# Side-chain swaps in an antibody against a STAS-like protein

The target is a STAS-like domain-containing protein from Caulobacteraceae, and the sequence used here may be a single domain of it.

Target sequence: MSKFLMAMETIDLARDFHRSPLGRTRTQGRFSGEAFREDKLRPALKRASIVRIDVDGASGLSTGFLDESFAGLVRDRTLTKDEFFDRVKIIATRDPAVIEEVRTFVIRAHKQLR

The binder is an antibody Fv, numbered sequentially along each chain.

Starting sequences: VH: QVQLQQSDAELVKPGASVKISCKASGYTFTGSFMHWAKQKPEQGLEWIGYIFPGSGITKYNEKFKGKATLTADKSSSTAYMQLNSLTSEDSAVYFCKRGEQSHWGQGTTLTVSS VL: DIQMTQSPASLSVSVGETVTITCRASENVFYFLAWYQQKQGKSPQLLVYAAFTLKDGVPSRFSGSGSGTQYSLKINSLQSEDFGSYYCQHSFDFPFTFGGGTRLEIK

This is the structural model for those sequences.
């Protein structure tokens, strides 16, 4: 089991990644969901038991970006659905629908594995 | 099926210590948080803290630092809470709980009486 | 600490009525909020997590809603088995505090 360095870490999506991330896979762009998941989110999940992602500084968050960034962790079995909801926490004040969309994608990814 | 089986009720004298156990089954013990909560009669619930058994990382409500110590034994899938320097204020039902989306243990009643 | 203020503290209602229980956080909890039901003498049971997701097996007459600092649990057409105590809890930041509870009683 991985040794966490801290209990909680926060990623600022706009500051730490990109203000307008776009696309699902790396072939669709440098600031895609796959890129965020692999370059920022997965490393943070290895360092901290809980990772918060503040999305308020970013705009134009597509369904493909959100699905690949977050539900990709459930599809590839990095986290179960329950582990995801315990460990990954999205801060979305300006567009709360982002939280609902990610929840939907995670639940769908979980059901598709069954 | 997730099951959390807690140790039996305890009747102890002030100043003593007690160790309450919570044996887990039906999920990967090292991959989920184990939380503890206190409930006094006619009062609400208080969150004591958690342990992540895979790493041993703990987090405590400041109110319970020094009072409670959370540990886990990976080989037996059992979480423990030790309560020290008991007073009548520690008389309560104590619960273990897996993560945010799972069942609670059945509760362990602690009575501190002279 | 994020304080959770739950209202009302108690309600007397009849079977078939619809009730709403409210939980107000002193700070935004970003949908990291759960609702529990506790029957007398029993452990709490999860009803709703992530603010509005019903746990498997929970009747659809229960629903969660809200955002930011204010969240609600709604119970449509109360059944006799719904009487008991209800608690919210946030899990956004430490400590993960509970609301003070709502006792739902038969009128």
């Amino acid at each position: 089991m991985s040794k966490f360095l801290m209990a909680m870490e926060t990623i600022d999506l706009a500051r730490d990644f990109h203000r307008s991330p776009l696309g699902r896979t790396r072939t669709q762009g440098r600031f895609s969901g796959e890129a965020f998941r692999e370059d920022k989110l997965r490393p943070a999940l290895k360092r901290a038991s809980i990772v918060r992602i503040d999305v308020d500084g970013a705009s134009g968050l597509s369904t493909g970006f959100l699905d690949e960034s977050f539900a990709g962790l459930v599809r590839d079995r990095t986290l179960t659905k329950d582990e995801f909801f315990d460990r990954v926490k999205i801060i979305a004040t300006r567009d709360p629908a982002v939280i609902e969309e990610v929840r939907t994608f995670v639940i769908r990814a979980h059901k598709q594995l069954r | 099926q997730v099951q959390l089986q807690q140790s039996d009720a305890e009747l102890v004298k002030p100043g003593a210590s007690v160790k309450i156990s919570c044996k887990a089954s039906g999920y990967t013990f090292t991959g989920s948080f184990m939380h503890w909560a206190k409930q006094k009669p006619e009062q609400g619930l208080e969150w004591i803290g958690y342990i992540f058994p895979g790493s041993g990382i703990t987090k405590y409500n400041e109110k319970f630092k020094g009072k409670a110590t959370l540990t886990a034994d990976k080989s037996s899938s059992t979480a423990y809470m030790q309560l020290n320097s008991l007073t009548s204020e520690d008389s309560a039902v104590y619960f273990c709980k897996r993560g945010e989306q799972s069942h609670w243990g059945q509760g362990t009643t602690l009575t501190v009486s002279s | 600490d994020i304080q959770m203020t739950q209202s009302p503290a108690s309600l007397s209602v009849s079977v078939g009525e619809t009730v709403t229980i409210t939980c107000r956080a002193s700070e935004n909890v970003f949908y990291f909020l759960a609702w529990y039901q506790q029957k007398q003498g029993k452990s709490p049971q999860l009803l709703v997590y992530a603010a509005f997701t019903l746990k498997d097996g929970v009747p659809s007459r229960f629903s969660g809603s809200g955002s930011g600092t204010q969240y609600s649990l709604k119970i449509n057409s109360l059944q006799s088995e719904d009487f008991g105590s209800y608690y919210c809890q946030h899990s956004f930041d430490f400590p993960f505090t509970f609301g003070g509870g709502t006792r739902l009683e038969i009128k």

The site spans strands, helices and neighbouring loops. The target's strands supply hydrophobic M8, I50, I90 and I91 alongside basic R52 and K89, while a helix supplies acidic D82, E83 and D86.

All structures and binding outcomes here are computed by prediction, and none is measured. Each design makes one or two swaps in the template, which is the best design up to that point.

## The light-chain CDR1 and the heavy-chain loops

Light-chain F30E is predicted to impair binding severely. In the starting design, the phenylalanine rests against target I91, but with glutamate the antibody cannot be placed reliably. A charge is probably a poor partner for this hydrophobic strand residue, and the swap is dropped.

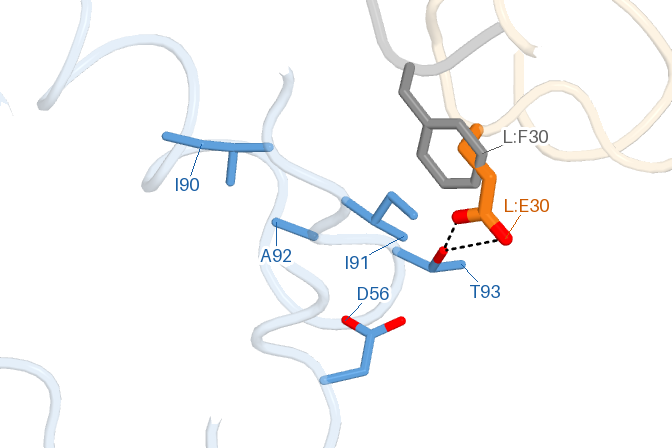
Light-chain F30E near target I90, I91 and T93, with the old side chain in gray, the new one in orange and target residues in blue. These views use one predicted model apiece and draw its polar contacts as dashes; the text goes by what most predictions agree on, which may be fewer bonds.

Heavy-chain F52Y with Q101F scores about level with the template. Position 52 leaves target F4 and only grazes E83 and R87, while position 101 shifts from target D82 to F85 and D86. The exchanges appear to balance, and the template is unchanged.

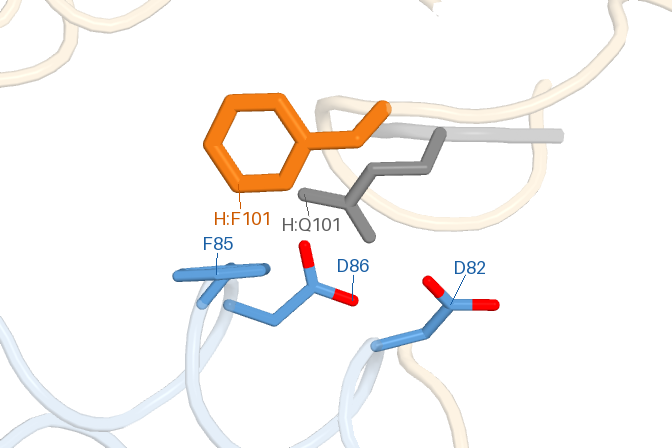
Heavy-chain Q101F with target D82, F85 and D86.

Pairing heavy-chain F52Y with G54Y is predicted to improve binding. Heavy-chain Y52 keeps the contact with target F4 and adds R87, and Y54 reaches target F4 where glycine had no stable partner. Heavy-chain F33 also gains a backbone hydrogen bond to target D86. The added aromatic packing plausibly helps, although neither swap is tested alone. This design becomes the template.

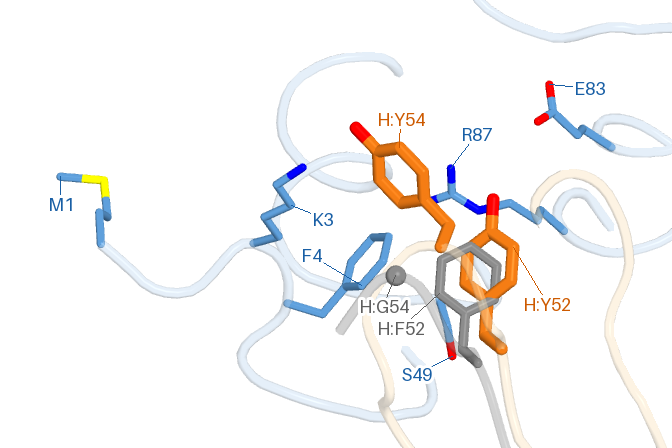
Heavy-chain F52Y and G54Y with target F4, E83 and R87.

A design carrying heavy-chain T30Y and G31K scores below the template. The tyrosine loses threonine's faint contact with target E83. The lysine lies against E83, where glycine skimmed target D82, E83 and D86, and the backbone bond from heavy-chain F33 to target D86 disappears. The extra bulk may displace the loop, and neither swap is kept.

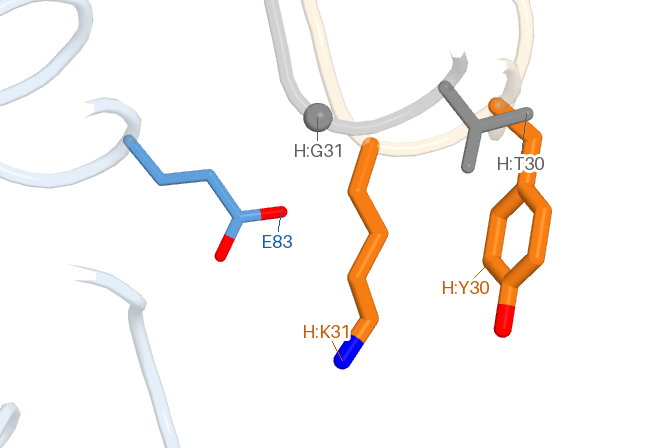
Heavy-chain T30Y and G31K beside target E83.

## The CDR3 loops and the heavy-chain CDR1

Light-chain F92M and F94I together score far below the template. Methionine retains the backbone bond to target R52 and the contact with I91, but no longer packs against R52. Isoleucine fails to hold the target patch of A7, M8 and I50. Heavy-chain Y50 also loses target S49 and I50, and a new contact between light-chain F52 and target E100 does not compensate. The two rings seem to cover surface that these aliphatic side chains cannot, and both phenylalanines stay.

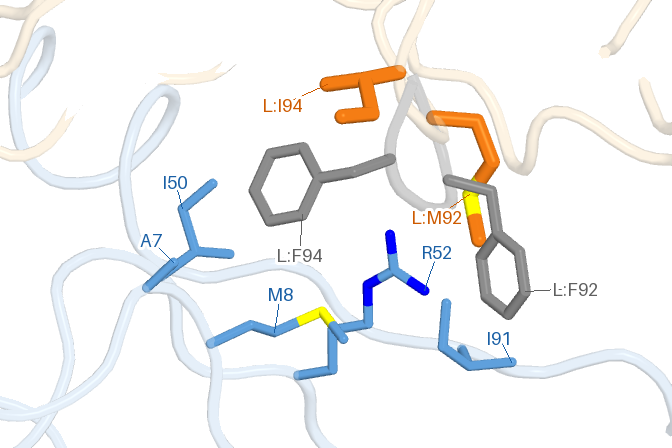
Light-chain F92M and F94I with target A7, M8, I50, R52 and I91.

On its own, heavy-chain G31R is predicted to impair binding. Where glycine only brushed the helix, arginine forms a salt bridge with target E83 and a hydrogen bond to the backbone of target T78. However, heavy-chain F33 again loses its bond to target D86, and heavy-chain Y52 leaves target R87. Both long side chains tried at position 31 coincide with loss of that bond, which suggests that glycine lets the loop sit close. Glycine is retained.

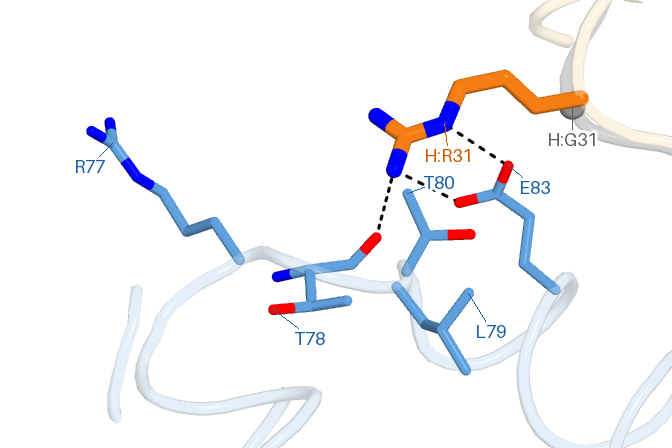
Heavy-chain G31R with target T78, T80 and E83.

With heavy-chain G99E, the design scores far below the template. The glycine lies at the edge of contact with target D86, and the variant yields no dependable model of the complex. Crowding and repulsion between two carboxylates are both plausible causes. The swap is discarded.

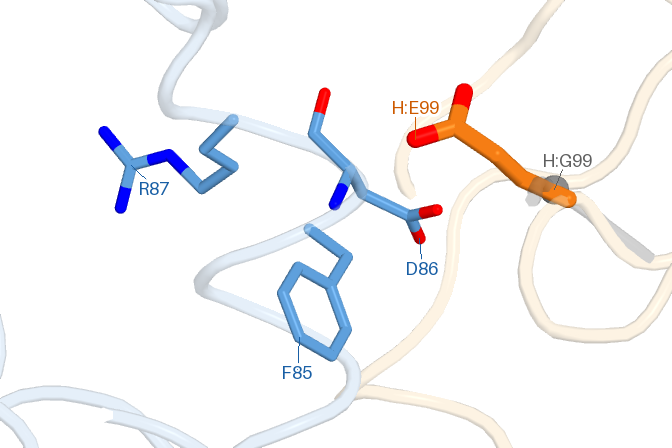
Heavy-chain G99E laid onto the earlier design's pose, near target F85, D86 and R87.

Light-chain F94P is predicted to impair binding. Proline gives up the ring's contacts with target A7, M8 and I50, and heavy-chain Y50 loses its hydrogen bond to target S49. Isoleucine left the same patch uncovered, so the position probably needs a large hydrophobic side chain. The template keeps phenylalanine.

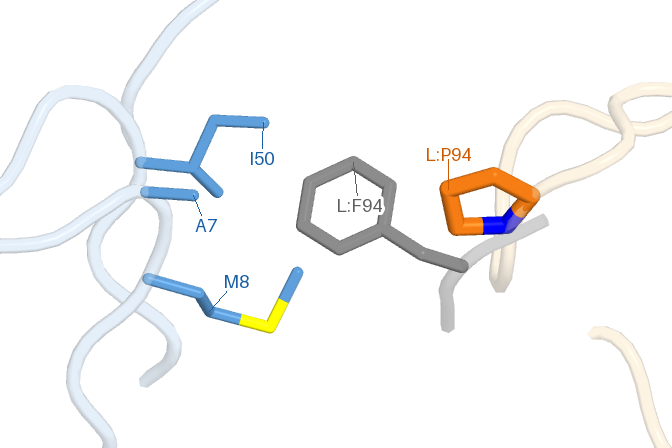
Light-chain F94P with target A7, M8 and I50.

## The heavy-chain CDR2 and the rim of the site

Heavy-chain I57V combined with light-chain D93N scores above the template. Valine still touches target F4 but gives up M6. Asparagine forms a hydrogen bond with target R52, which aspartate scarcely reached, and light-chain T53 gains one to target E100. These bonds may account for the gain, but the contributions of the two swaps cannot be separated. Both are carried forward.

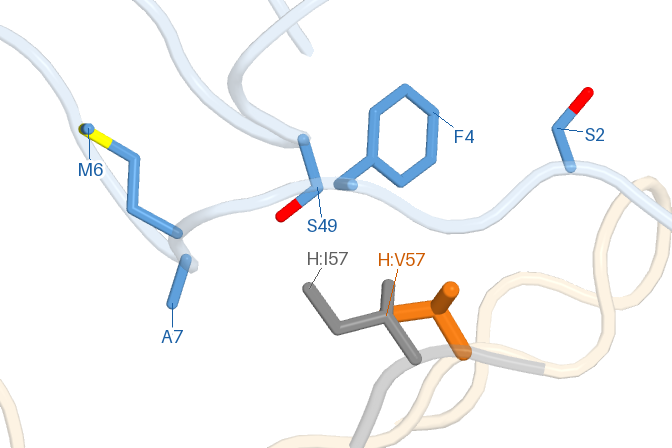
Heavy-chain I57V with target F4, M6 and S49.

Heavy-chain T30S plus light-chain Y31F leaves predicted binding essentially unchanged. Serine loses only a marginal contact with target E83, and phenylalanine sits against target T93 and P96 just as tyrosine did. The tyrosine hydroxyl thus looks dispensable, though neither swap is adopted.

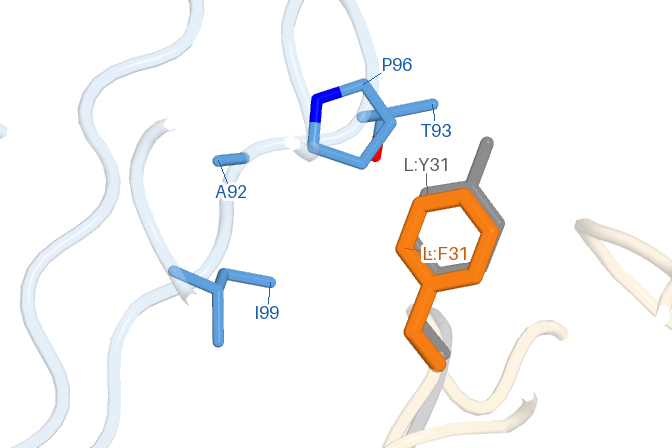
Light-chain Y31F with target T93, P96 and I99.

The single swap heavy-chain S55L is predicted to improve binding. Serine makes only glancing contact with target S2 and F4, and leucine does no more with target L5, so the contacts do not explain the gain. Leucine joins the template.

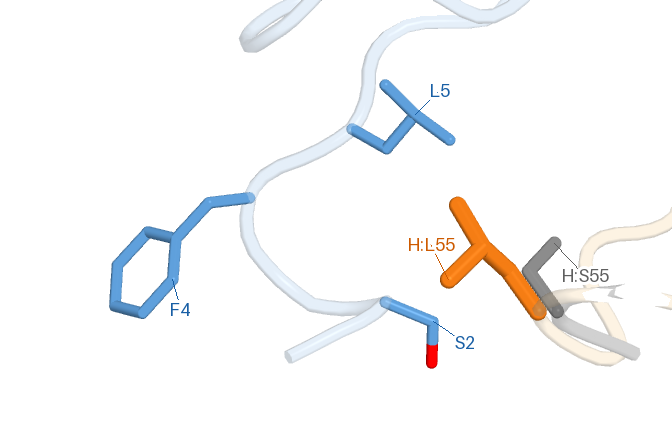
Heavy-chain S55L near target S2, F4 and L5.

## The centre of the site and its flanks

Heavy-chain F33I with V57M scores roughly the same as the template. Isoleucine holds target S49 and I50 but loses D86 and R87, including the backbone bond. Methionine spreads over target L5, M6, A7 and S49, where valine made little contact. Elsewhere, heavy-chain Y50 gains a hydrogen bond to the backbone of target A7, while bonds to target D82 and E83 are lost. Gains along the target's loops seem to offset losses on its helix, and the template stands.

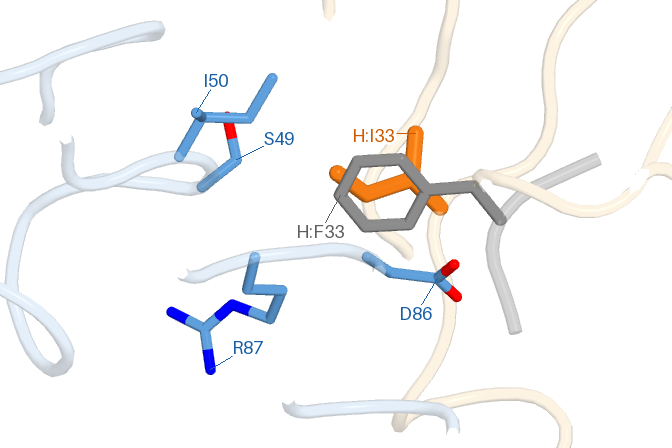
Heavy-chain F33I with target S49, I50, D86 and R87.

Together, heavy-chain E100R and light-chain Y31R are predicted to impair binding sharply. In the template, the glutamate forms a salt bridge with target K89, makes a backbone bond to D86 and lies against F85, while the tyrosine covers target P96. No trustworthy arrangement emerges for the variant. An arginine facing target K89 would be expected to repel it, although either swap could be responsible. Both are dropped.

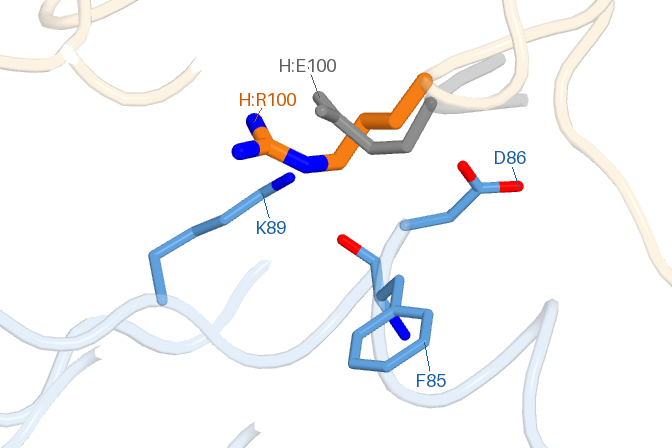
Heavy-chain E100R laid onto the earlier design's pose, near target F85, D86 and K89.

Combining heavy-chain Y52P with light-chain F30L makes no clear difference to predicted binding. Proline loses the hydrogen bond to target E83 and the packing against R87, but heavy-chain L55 now meets target L5, S49 and R87. Light-chain L30 keeps target I91 and adds T93, while light-chain F32, F92 and F94 each lose some packing. Set beside the glutamate result, this suggests that light-chain position 30 needs hydrophobic character more than a ring. The template is retained.

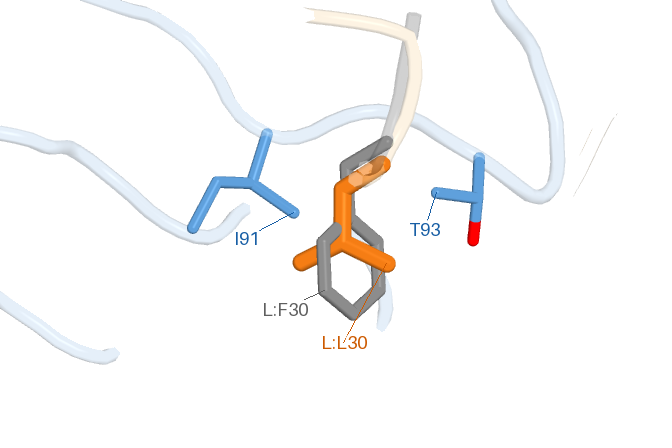
Light-chain F30L with target I91 and T93.

## The light-chain framework and the heavy-chain CDR2 and CDR3

Light-chain Y49H scores on a par with the template. Histidine at this framework position still leans on target R103 but lacks tyrosine's hydrogen bond to it. Light-chain Y31 picks up target I99, and light-chain F32 picks up target R52. The lost bond appears either minor or compensated, and tyrosine stays.

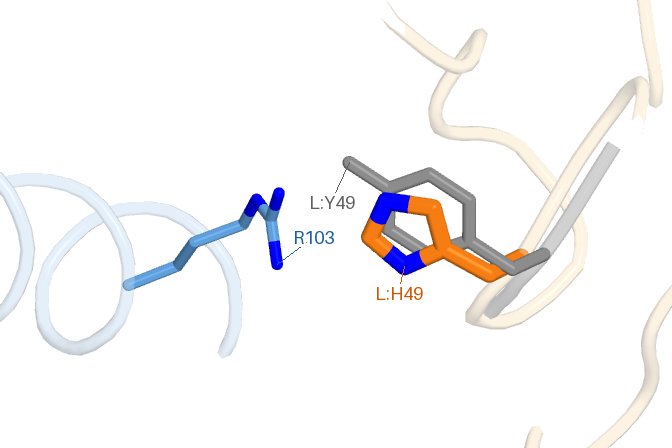
Light-chain Y49H beside target R103.

The heavy-chain pair Y50D and V57P scores far below the template. The tyrosine rests on target I50 and the valine just reaches target L5 and S49, whereas the variant's placement is too uncertain to assign contacts. A charge beside target I50 may be unfavorable, and proline may distort the backbone. Neither swap is kept.

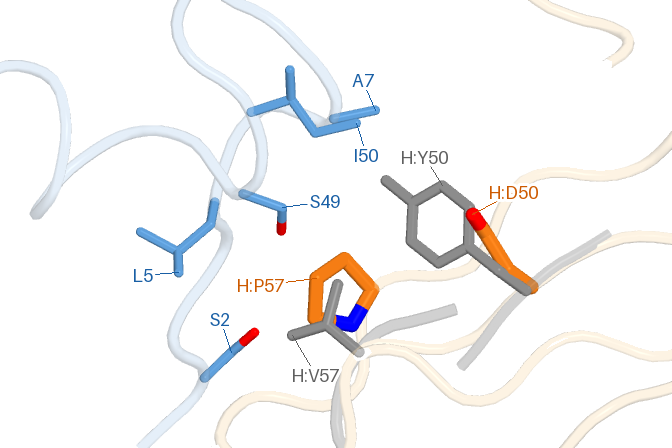
Heavy-chain Y50D and V57P with target L5, A7, S49 and I50.

Heavy-chain R98Y with Q101K is predicted to impair binding. Tyrosine loses arginine's salt bridge to target D82. Lysine replaces glutamine's hydrogen bond to D82 with a salt bridge, but also brings its positive charge close to target K81. Despite new bonds elsewhere, heavy-chain F33 and Y52 lose theirs to target D86 and E83. The relocated bridge seems a poor substitute for the original arrangement, and the swaps are set aside.

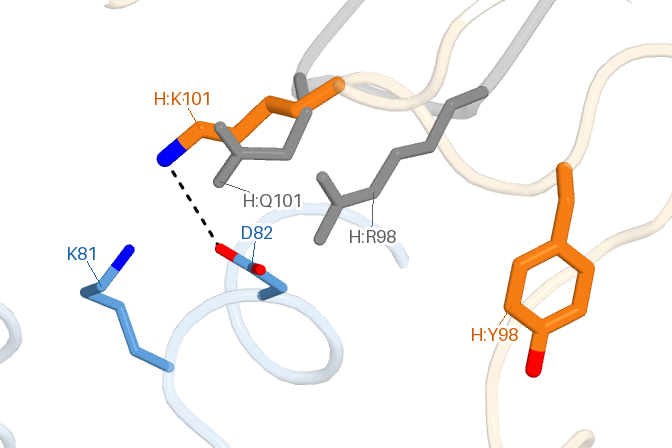
Heavy-chain R98Y and Q101K with target K81 and D82.

## The whole interface

The best design carries heavy-chain F52Y, G54Y, S55L and I57V together with light-chain D93N. It scores far above the starting antibody, and its interface is predicted with confidence.

Final sequences: VH: QVQLQQSDAELVKPGASVKISCKASGYTFTGSFMHWAKQKPEQGLEWIGYIYPYLGVTKYNEKFKGKATLTADKSSSTAYMQLNSLTSEDSAVYFCKRGEQSHWGQGTTLTVSS VL: DIQMTQSPASLSVSVGETVTITCRASENVFYFLAWYQQKQGKSPQLLVYAAFTLKDGVPSRFSGSGSGTQYSLKINSLQSEDFGSYYCQHSFNFPFTFGGGTRLEIK

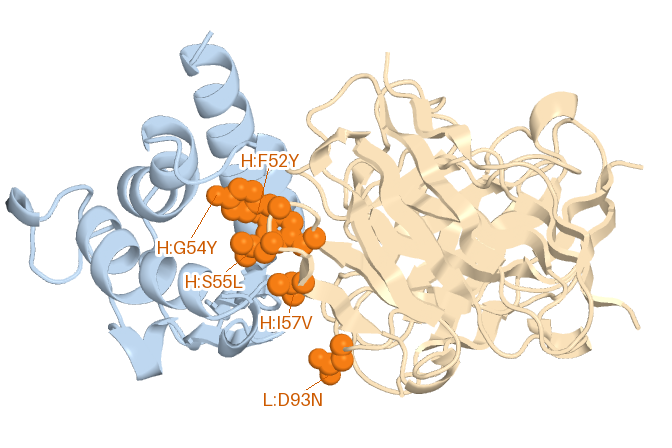
The whole final complex, with the target in pale blue, the binder in pale orange and the side chains that differ from the start as orange spheres.

The predictions favor hydrophobic cover for the target's strands. Light-chain F30, F32 and F92 gather around target I91, light-chain F94 covers target A7, M8 and I50, and heavy-chain F33 and Y50 also meet target I50. Phenylalanine is the best residue tried at light-chain 94, whereas leucine appears acceptable at light-chain 30.

At the heavy-chain CDR3, the predictions favor complementary polar groups, with R98 and Q101 facing target D82 and E100 facing target K89. The gains come with changes in the heavy-chain CDR2: leucine at 55, tyrosines at 52 and 54 as a pair, and valine at 57 together with light-chain N93, which bonds to target R52.

The predictions disfavor acidic residues against target I91 and probably I50, long or charged side chains in place of heavy-chain G31 and G99, and probably positive charge near target K81 or K89. A new salt bridge is no guarantee of better predicted binding when it comes at the cost of existing backbone bonds and packing.